Side-chain swaps in a nanobody designed against the PI3Kα adaptor-binding domain

The target was the adaptor-binding domain (ABD) of the catalytic subunit alpha of human phosphatidylinositol 4,5-bisphosphate 3-kinase. The site was a largely polar surface of helices and loops, and the binder was a 117-residue nanobody. All structures and effects reported here came from computational prediction, not measurement.

Target sequence: MPPRILVECLLPNGMIVTLECLREATLITIKHELFKEARKYPLHQLLQDESSYIFVSVTQEAEREEFFDETRRLCDLRLFQPFLKVIEPV

Starting nanobody: EVQLVESGGGLVQPGGSLTLSCAASGFTFSNFFMAWYRQAPGKKRELVAYIYSNGKARYMKSVKGRFTISRDNAKNSVYLQMNSLRAEDTAVYYCAAIRYGSDLLYWGQGTLVTVSS

Predicted complex (target, then binder):
């Protein structure tokens, strides 16, 4: 596995941002970098603070999982593809 | 030098309450996510709750509604209020600090909580 992977991130304002992430990066760090990148674009004004959101994706078992434990590492999530959607959890 | 010092552990009866404290030093406290983990005998260490520097908190399902994490950035301290304690809450509780962007993770030495009738 390469040490860095490209991850596509879908934000609730419709933005799609691709990040180059260390495979060992935590979701906390990925989210921080995502929101830092999003601030470069005017649509970021529609977003709440990053602490309002979590990631959701589809696992290799084809299950939708909301990642409430943001201390998990990218490499441990077993994602179907390197895609993370940002949601406001209920 | 980073130090996290937990206190407040002890013996408590089921249904009781206990407050854990963690005093932090050696880093800029407001730049860190703070968390409580616990480790029961024979089990892996597990996340209990965490809190952003802005005060937003999240809880694992097993403790939501019974535990409250809070932080006082002026005192460099994080707290865990534990209510309605159960035997399965018996564990060593660890304070942790996580610096986003670098993923540096620091641990305290732990404080024992025993819930027994």
């Amino acid at each position: 596995m390469p040490p860095r992977i490209l991850v596509e991130c879908l934000l609730p304002n419709g933005m799609i941002v691709t990040l180059e992430c260390l495979r060992e990066a935590t979701l906390i760090t990925i989210k921080h970098e995502l929101f830092k990148e999003a601030r470069k674009y005017p649509l970021h004004q529609l977003l709440q603070d990053e602490s309002s959101y979590i990631f959701v994706s589809v696992t290799q078992e084809a299950e939708r999982e909301e990642f409430f434990d943001e201390t998990r590492r990218l490499c441990d999530l077993r994602l179907f593809q390197p895609f993370l959607k940002v949601i406001e959890p209920v | 030098e980073v130090q996290l010092v937990e206190s407040g552990g002890g013996l408590v009866q089921p249904g009781g309450s206990l407050t854990l404290s963690c005093a932090a030093s050696g880093f800029t406290f407001s730049n860190f996510f703070m968390a409580w983990y616990r480790q029961a005998p024979g089990k892996k260490r597990e996340l209990v709750a965490y809190i952003y520097s802005n005060g937003k908190a999240r809880y694992m399902k097993s403790v939501k509604g019974r535990f409250t994490i809070s932080r006082d950035n002026a005192k460099n301290s994080v707290y865990l209020q534990m209510n309605s304690l159960r035997a399965e809450d018996t564990a060593v509780y660890y304070c942790a600090a996580i610096r986003y962007g670098s993923d540096l993770l620091y641990w305290g030495q732990g404080t024992l909580v025993t819930v027994s009738s």

Numbering is sequential along each chain and follows no antibody scheme. Initially, the binder's CDR2 loop used Tyr50, Tyr52, Asn54 and Arg58 to form a polar network around target Lys31, Asp49, Ser51 and Glu70. Phe33 in CDR1 and Tyr100 in CDR3 rested against target Ile28, while Asp103 in CDR3 bonded to target Thr26 and Thr29. Framework residues Tyr37 and Leu47 met target Thr71 and Asp69, respectively. Each candidate was made from and compared with the current lead, at first this starting design.

Candidate 1 carried R58I/D103N. Binder Arg58 had formed a salt bridge with target Glu70 and contacted Ser51 and Ile54, and Asp103 had hydrogen-bonded to target Thr26 and Thr29. The candidate was predicted to bind far worse. No reliable complex emerged, plausibly because two charged anchors were altered at once, although their effects could not be separated.

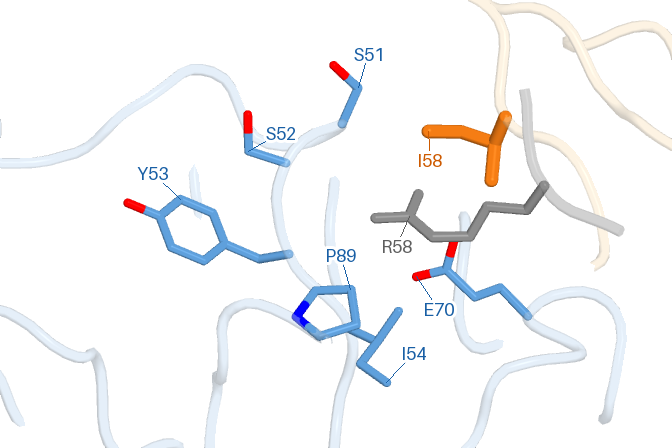
R58I near target Ser51, Ile54 and Glu70, with the old side chain in gray, the new one in orange and target residues in blue. Each close-up shows one of several predicted models, with close polar atoms joined by dashes; a bond that most other predictions lack is treated as absent in the text.

Candidate 2 made the single swap N54Q, where the asparagine had hydrogen-bonded to target Asp49 and Ser51. The calculation strongly disfavored it and left the binder's placement uncertain. Glutamine keeps the amide but adds a methylene group, so the extra length may have fitted this spot poorly.

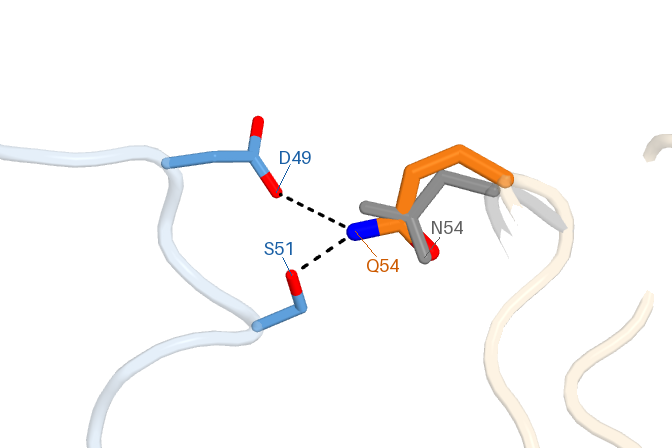
N54Q beside target Asp49 and Ser51.

Candidate 3 combined F33M/Y52S/D103V. Binder Phe33 had touched target Ile28, Tyr52 had bonded to target Lys31 and Glu70, and Asp103 had held the two threonines. Predicted binding was far worse, with no dependable pose. Serine lacks tyrosine's reach and a valine side chain cannot hydrogen-bond, so both polar patches probably suffered.

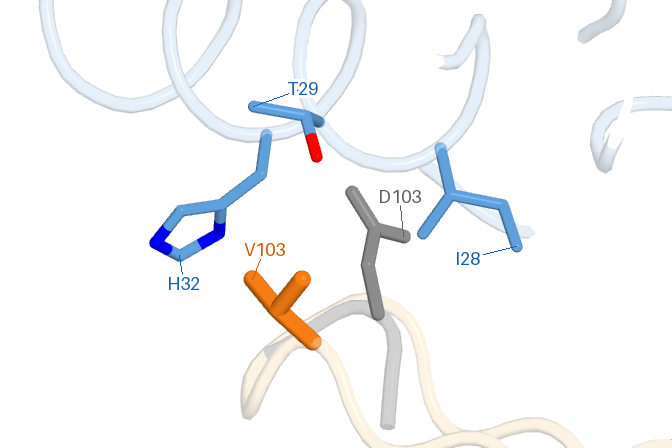
D103V with target Ile28, Thr29 and His32, the old binder superimposed on the new pose.

Candidate 4 introduced G101E at a CDR3 glycine that had only grazed target Thr29 and Glu33. It was heavily disfavored by the calculation. The new contacts could not be trusted, but this version of the loop may have needed glycine's flexibility, or may have placed the added acid too near target Glu33.

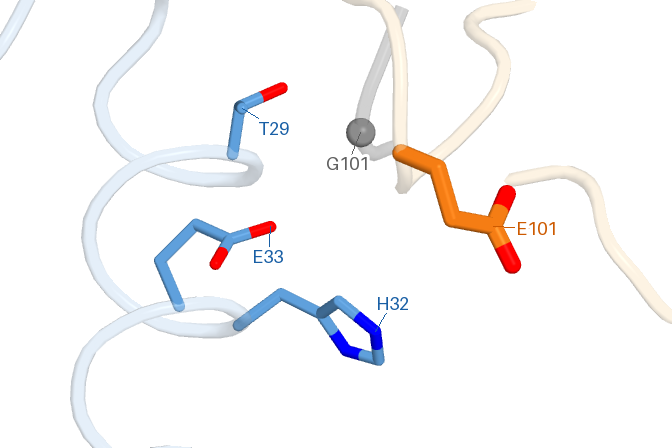
G101E near target Thr29, His32 and Glu33.

In candidate 5, K56R/Y100P/D103G replaced residues that had contacted target Ser51, Ile28 and the threonine pair, respectively. This design was predicted to bind much worse and could not be placed with confidence. Loss of the Asp103 hydrogen bonds was a plausible cause, though no swap was isolated.

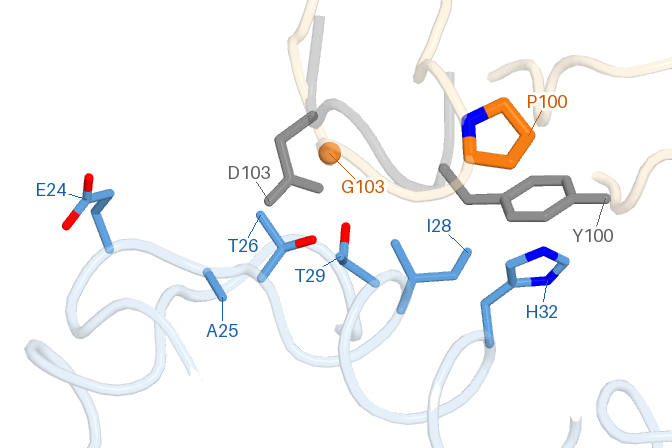
D103G and Y100P with target Thr26, Ile28, Thr29 and His32.

Candidate 6, Y52E/Y100S, exchanged the tyrosine bonded to target Lys31 and Glu70 and the one lying against target Ile28. The calculation disfavored it by a wide margin, and the starting design remained the current lead. The pose was unreliable, perhaps because two aromatic surfaces were lost and an acid was introduced where it could repel target Glu70.

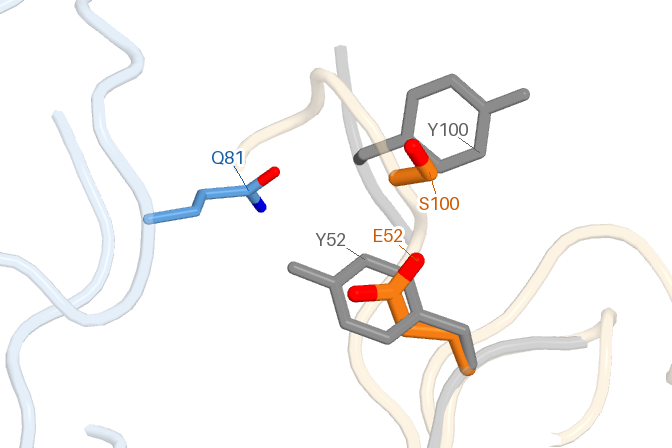
Y52E and Y100S with target Gln81, the old binder overlaid on the new pose.

Candidate 7 carried K56R/L104D. Binder Lys56 had leaned on target Ser51, whereas Leu104 in CDR3 had no persistent target contact. The pair was predicted to bind far better and became the current lead. Arg56 packed against and hydrogen-bonded to target Ser51 and Ser52, and framework Leu47 and Met60 gained contacts with target Thr71 and Asp69, respectively. Asp104 made no lasting contact. Arginine's multiple donors suit the serines, but Asp104 could also have acted indirectly through the shape of CDR3, and this comparison could not apportion the gain.

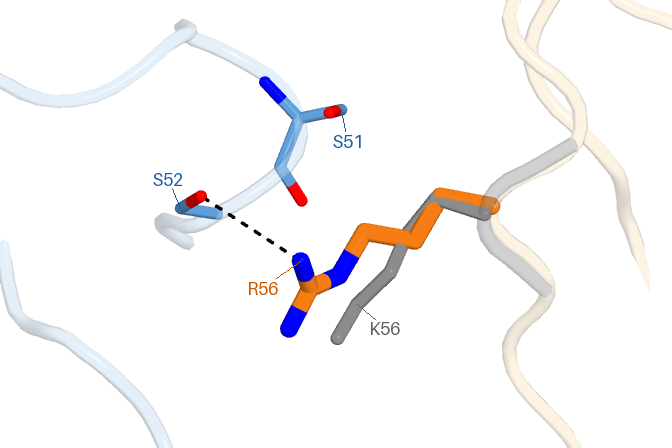
K56R beside target Ser51 and Ser52.

Candidate 8 introduced F33V/Y100P/G101E. Both aromatic residues had packed against target Ile28, and in the current lead the Gly101 backbone bonded to target Thr29. The calculation favored the combination, and all three swaps were carried forward. Val33 kept the Ile28 contact, Pro100 lay against target Ile28 and His32 with a backbone hydrogen bond to Thr29, and Glu101 also met His32. Binder Arg56 lost some of its serine contacts, and Ile98 left target Thr71. Proline may have stiffened the loop in a shape that fitted the helix. Since Y100P and G101E had both appeared in disfavored candidates, their effects seemed to depend on the surrounding residues.

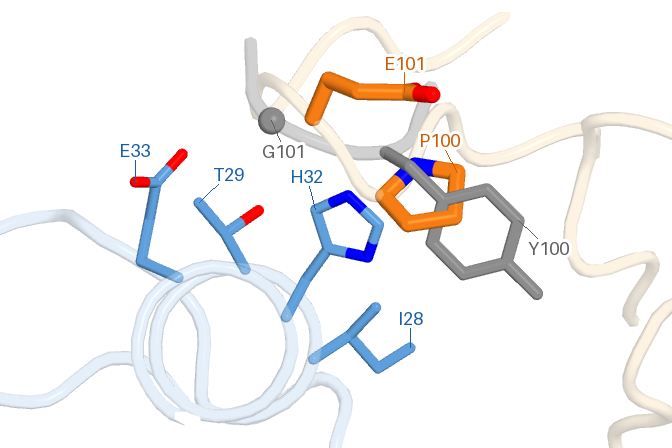
Y100P and G101E with target Ile28, Thr29, His32 and Glu33.

Candidate 9 made the swaps R99Y/P100H/D103N. Binder Arg99 had only brushed target Thr29, Pro100 had covered Ile28 and His32, and Asp103 had engaged the threonines. Predicted binding was worse, so the swaps were dropped. Tyr99 stayed peripheral, and His100 kept target His32 and Thr29 but lost Ile28. Asn103 reached target Ala25 and Arg73 but gave up the bond to the Thr26 side chain, while binder Asn54 lost its bond to target Asp49. Poorer cover of Ile28 and a neutral partner for the threonine hydroxyls may both have contributed.

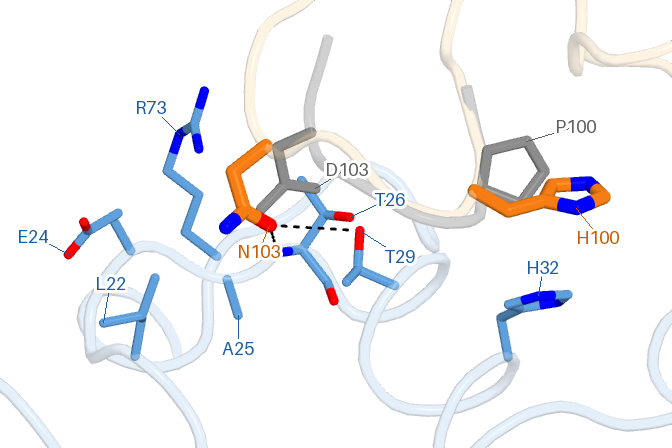
D103N and P100H near target Ala25, Thr26, Thr29, His32 and Arg73.

Candidate 10, R56L/R58H, replaced the arginine touching target Ser51 and Ser52 and the one paired with target Glu70. It was strongly disfavored by the calculation and yielded no trustworthy complex. Histidine is shorter than arginine and mostly uncharged, so loss of the salt bridge was a likely factor, as in candidate 1.

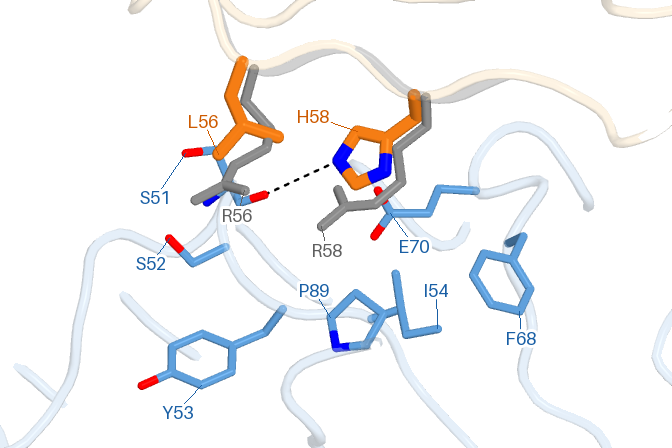
R58H and R56L with target Ser51, Ser52, Ile54 and Glu70.

Candidate 11 combined R56Q/P100L/E101H, altering residues that had contacted the target serines and the helix bearing Ile28 and His32. It was predicted to bind far worse. With the pose uncertain, contacts offered no explanation, although removing proline may have loosened CDR3.

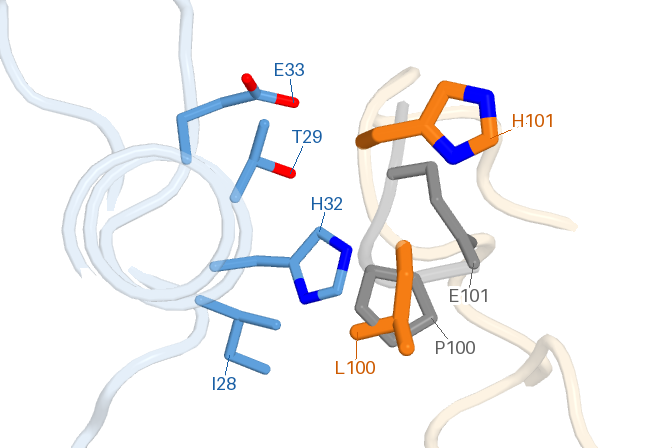
P100L and E101H near target Ile28, Thr29, His32 and Glu33.

Candidate 12 placed L105Q at a CDR3 position with no stable target contact. The calculation slightly favored it, making it the current lead. Gln105 only skimmed target Thr26 and Arg73. An amide may suit this polar rim better than leucine, but no firm contact accounted for the small gain.

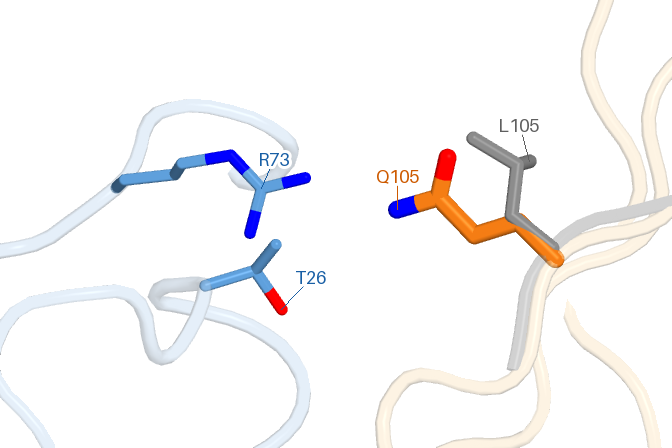
L105Q beside target Thr26 and Arg73.

Candidate 13 carried S53G, at a CDR2 serine that had not consistently touched the target. Predicted binding was essentially unchanged, and the swap was not kept. Gly53 likewise stayed out of the interface, and a new contact between binder Arg58 and target Phe68 brought no evident benefit.

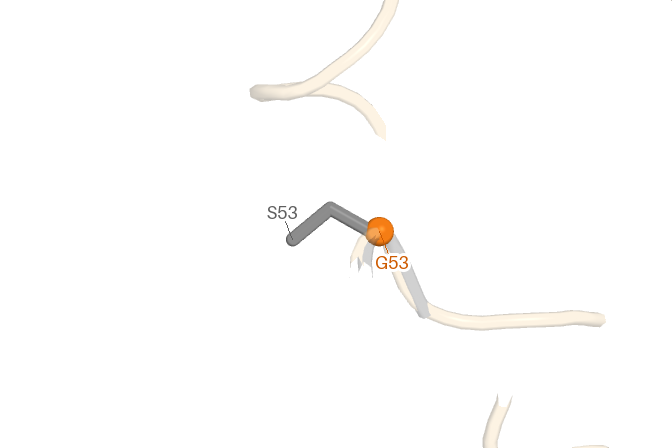
S53G, with no target residue close enough to be drawn.

In candidate 14, R99Y/S102T/Q105R changed two residues that had lightly touched target Thr29 and a third near target Thr26 and Arg73. The calculation showed no real preference, so the current lead stood. Tyr99 and Thr102 remained marginal, and Arg105 bonded to the backbone of target Thr71. Binder Glu101 gained a salt bridge with target Lys36 but also approached the like-charged Glu33, effects that may have cancelled.

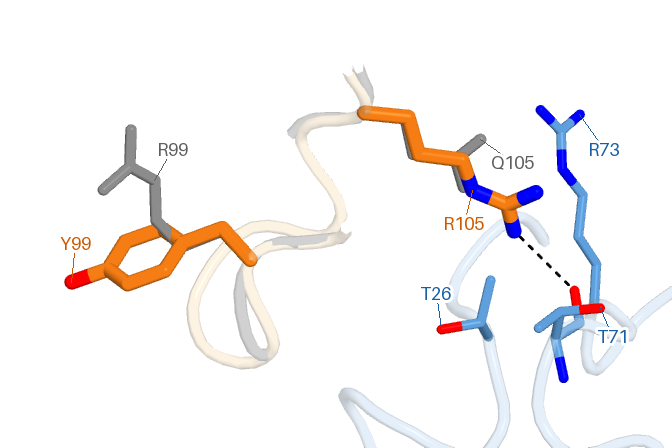
Q105R and R99Y with target Thr26, Thr71 and Arg73.

Candidate 15 introduced S30I in CDR1, where serine had made no regular target contact. It was predicted to bind about equally well and was not adopted. Isoleucine also found no partner, suggesting that its added hydrophobic surface lay outside the interface.

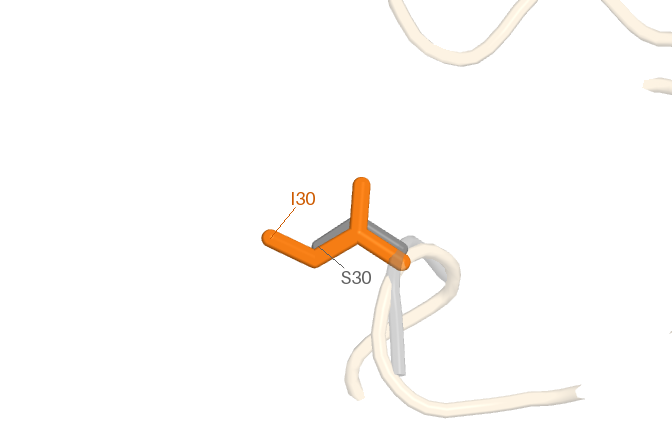
S30I, with no target residue within drawing range.

Candidate 16, R56K, restored lysine where arginine had packed against target Ser51 and Ser52 and bonded to the latter. Predicted binding hardly moved, and the current lead kept Arg56. Lys56 touched only Ser51, so arginine's extra contacts appeared dispensable. This pointed to L104D as a source of the gain in candidate 7, although the background had since changed.

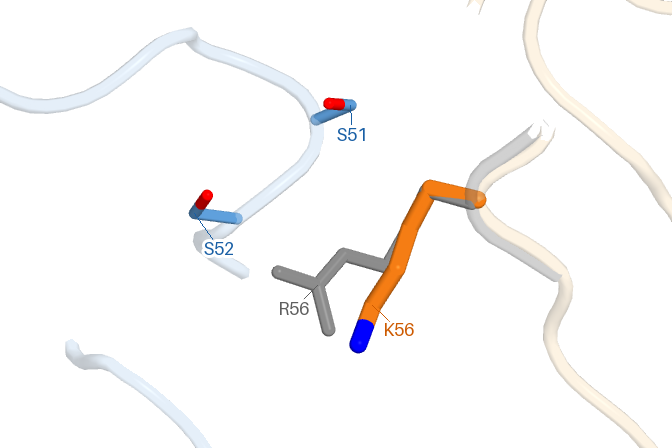
R56K next to target Ser51 and Ser52.

Candidate 17 combined N54A/E101A/S102T. Binder Asn54 had bonded to target Ser51, Glu101 had rested on His32, and Ser102 had grazed Thr29. The calculation was roughly neutral, and the swaps were not retained. All three new residues made only glancing contacts. Binder Tyr37, Arg56 and Asp103 lost hydrogen bonding, perhaps offset by new contacts from Tyr52 to target Glu70 and from Arg58 to target Ser52. Tolerance of Ala54 suggested that glutamine's earlier penalty reflected bulk, or a more fragile starting design, more than lost bonds.

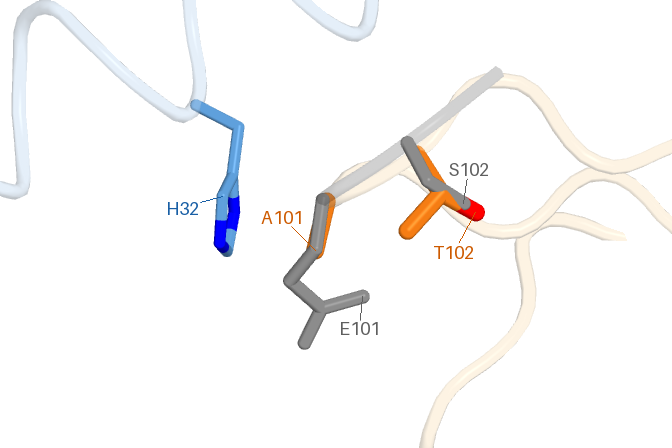
E101A and S102T near target His32.

The best design overall was candidate 12, which carried F33V/K56R/Y100P/G101E/L104D/L105Q. It was predicted to bind far better than the starting nanobody, with a confidently modelled interface.

Final sequence: EVQLVESGGGLVQPGGSLTLSCAASGFTFSNFVMAWYRQAPGKKRELVAYIYSNGRARYMKSVKGRFTISRDNAKNSVYLQMNSLRAEDTAVYYCAAIRPESDDQYWGQGTLVTVSS

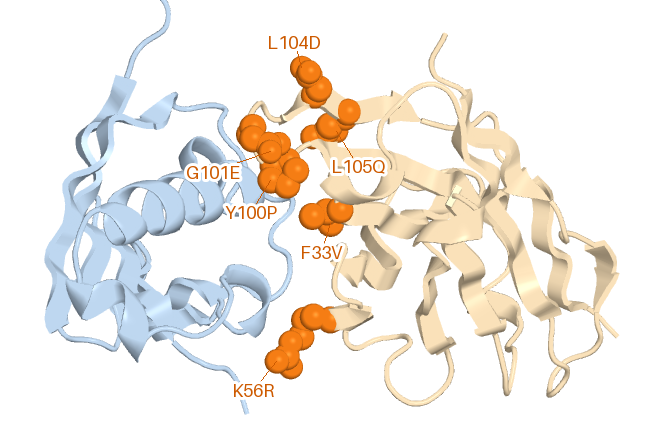
The whole final complex, with the target in pale blue, the binder in pale orange and side chains that differ from the start as orange spheres.

Taken together, the predictions favored a binder with two polar anchors and compact packing on target Ile28. One anchor used binder Tyr50, Tyr52 and a long, positive Arg58 around target Glu70. The other used the short carboxylate of binder Asp103 against target Thr26 and Thr29. Nonpolar Val33, Ile98 and Pro100 covered Ile28, with the proline also reaching target His32, while framework Tyr37, Leu47 and Met60, never varied, met target Asp69 and Thr71. The favored designs had arginine or an apparently equivalent lysine at binder position 56, and polar residues at 104 and 105 may have helped without firm contacts. Positions 30, 53, 99 and 102 tolerated the swaps tried in otherwise mild candidates, as did 101 once CDR3 had been remodelled. The calculations argued against lengthening Asn54 to glutamine, adding Glu101 alone to the original loop, and replacing Tyr52, Arg58, Asp103 or the installed Pro100, although those four were only ever replaced alongside other swaps.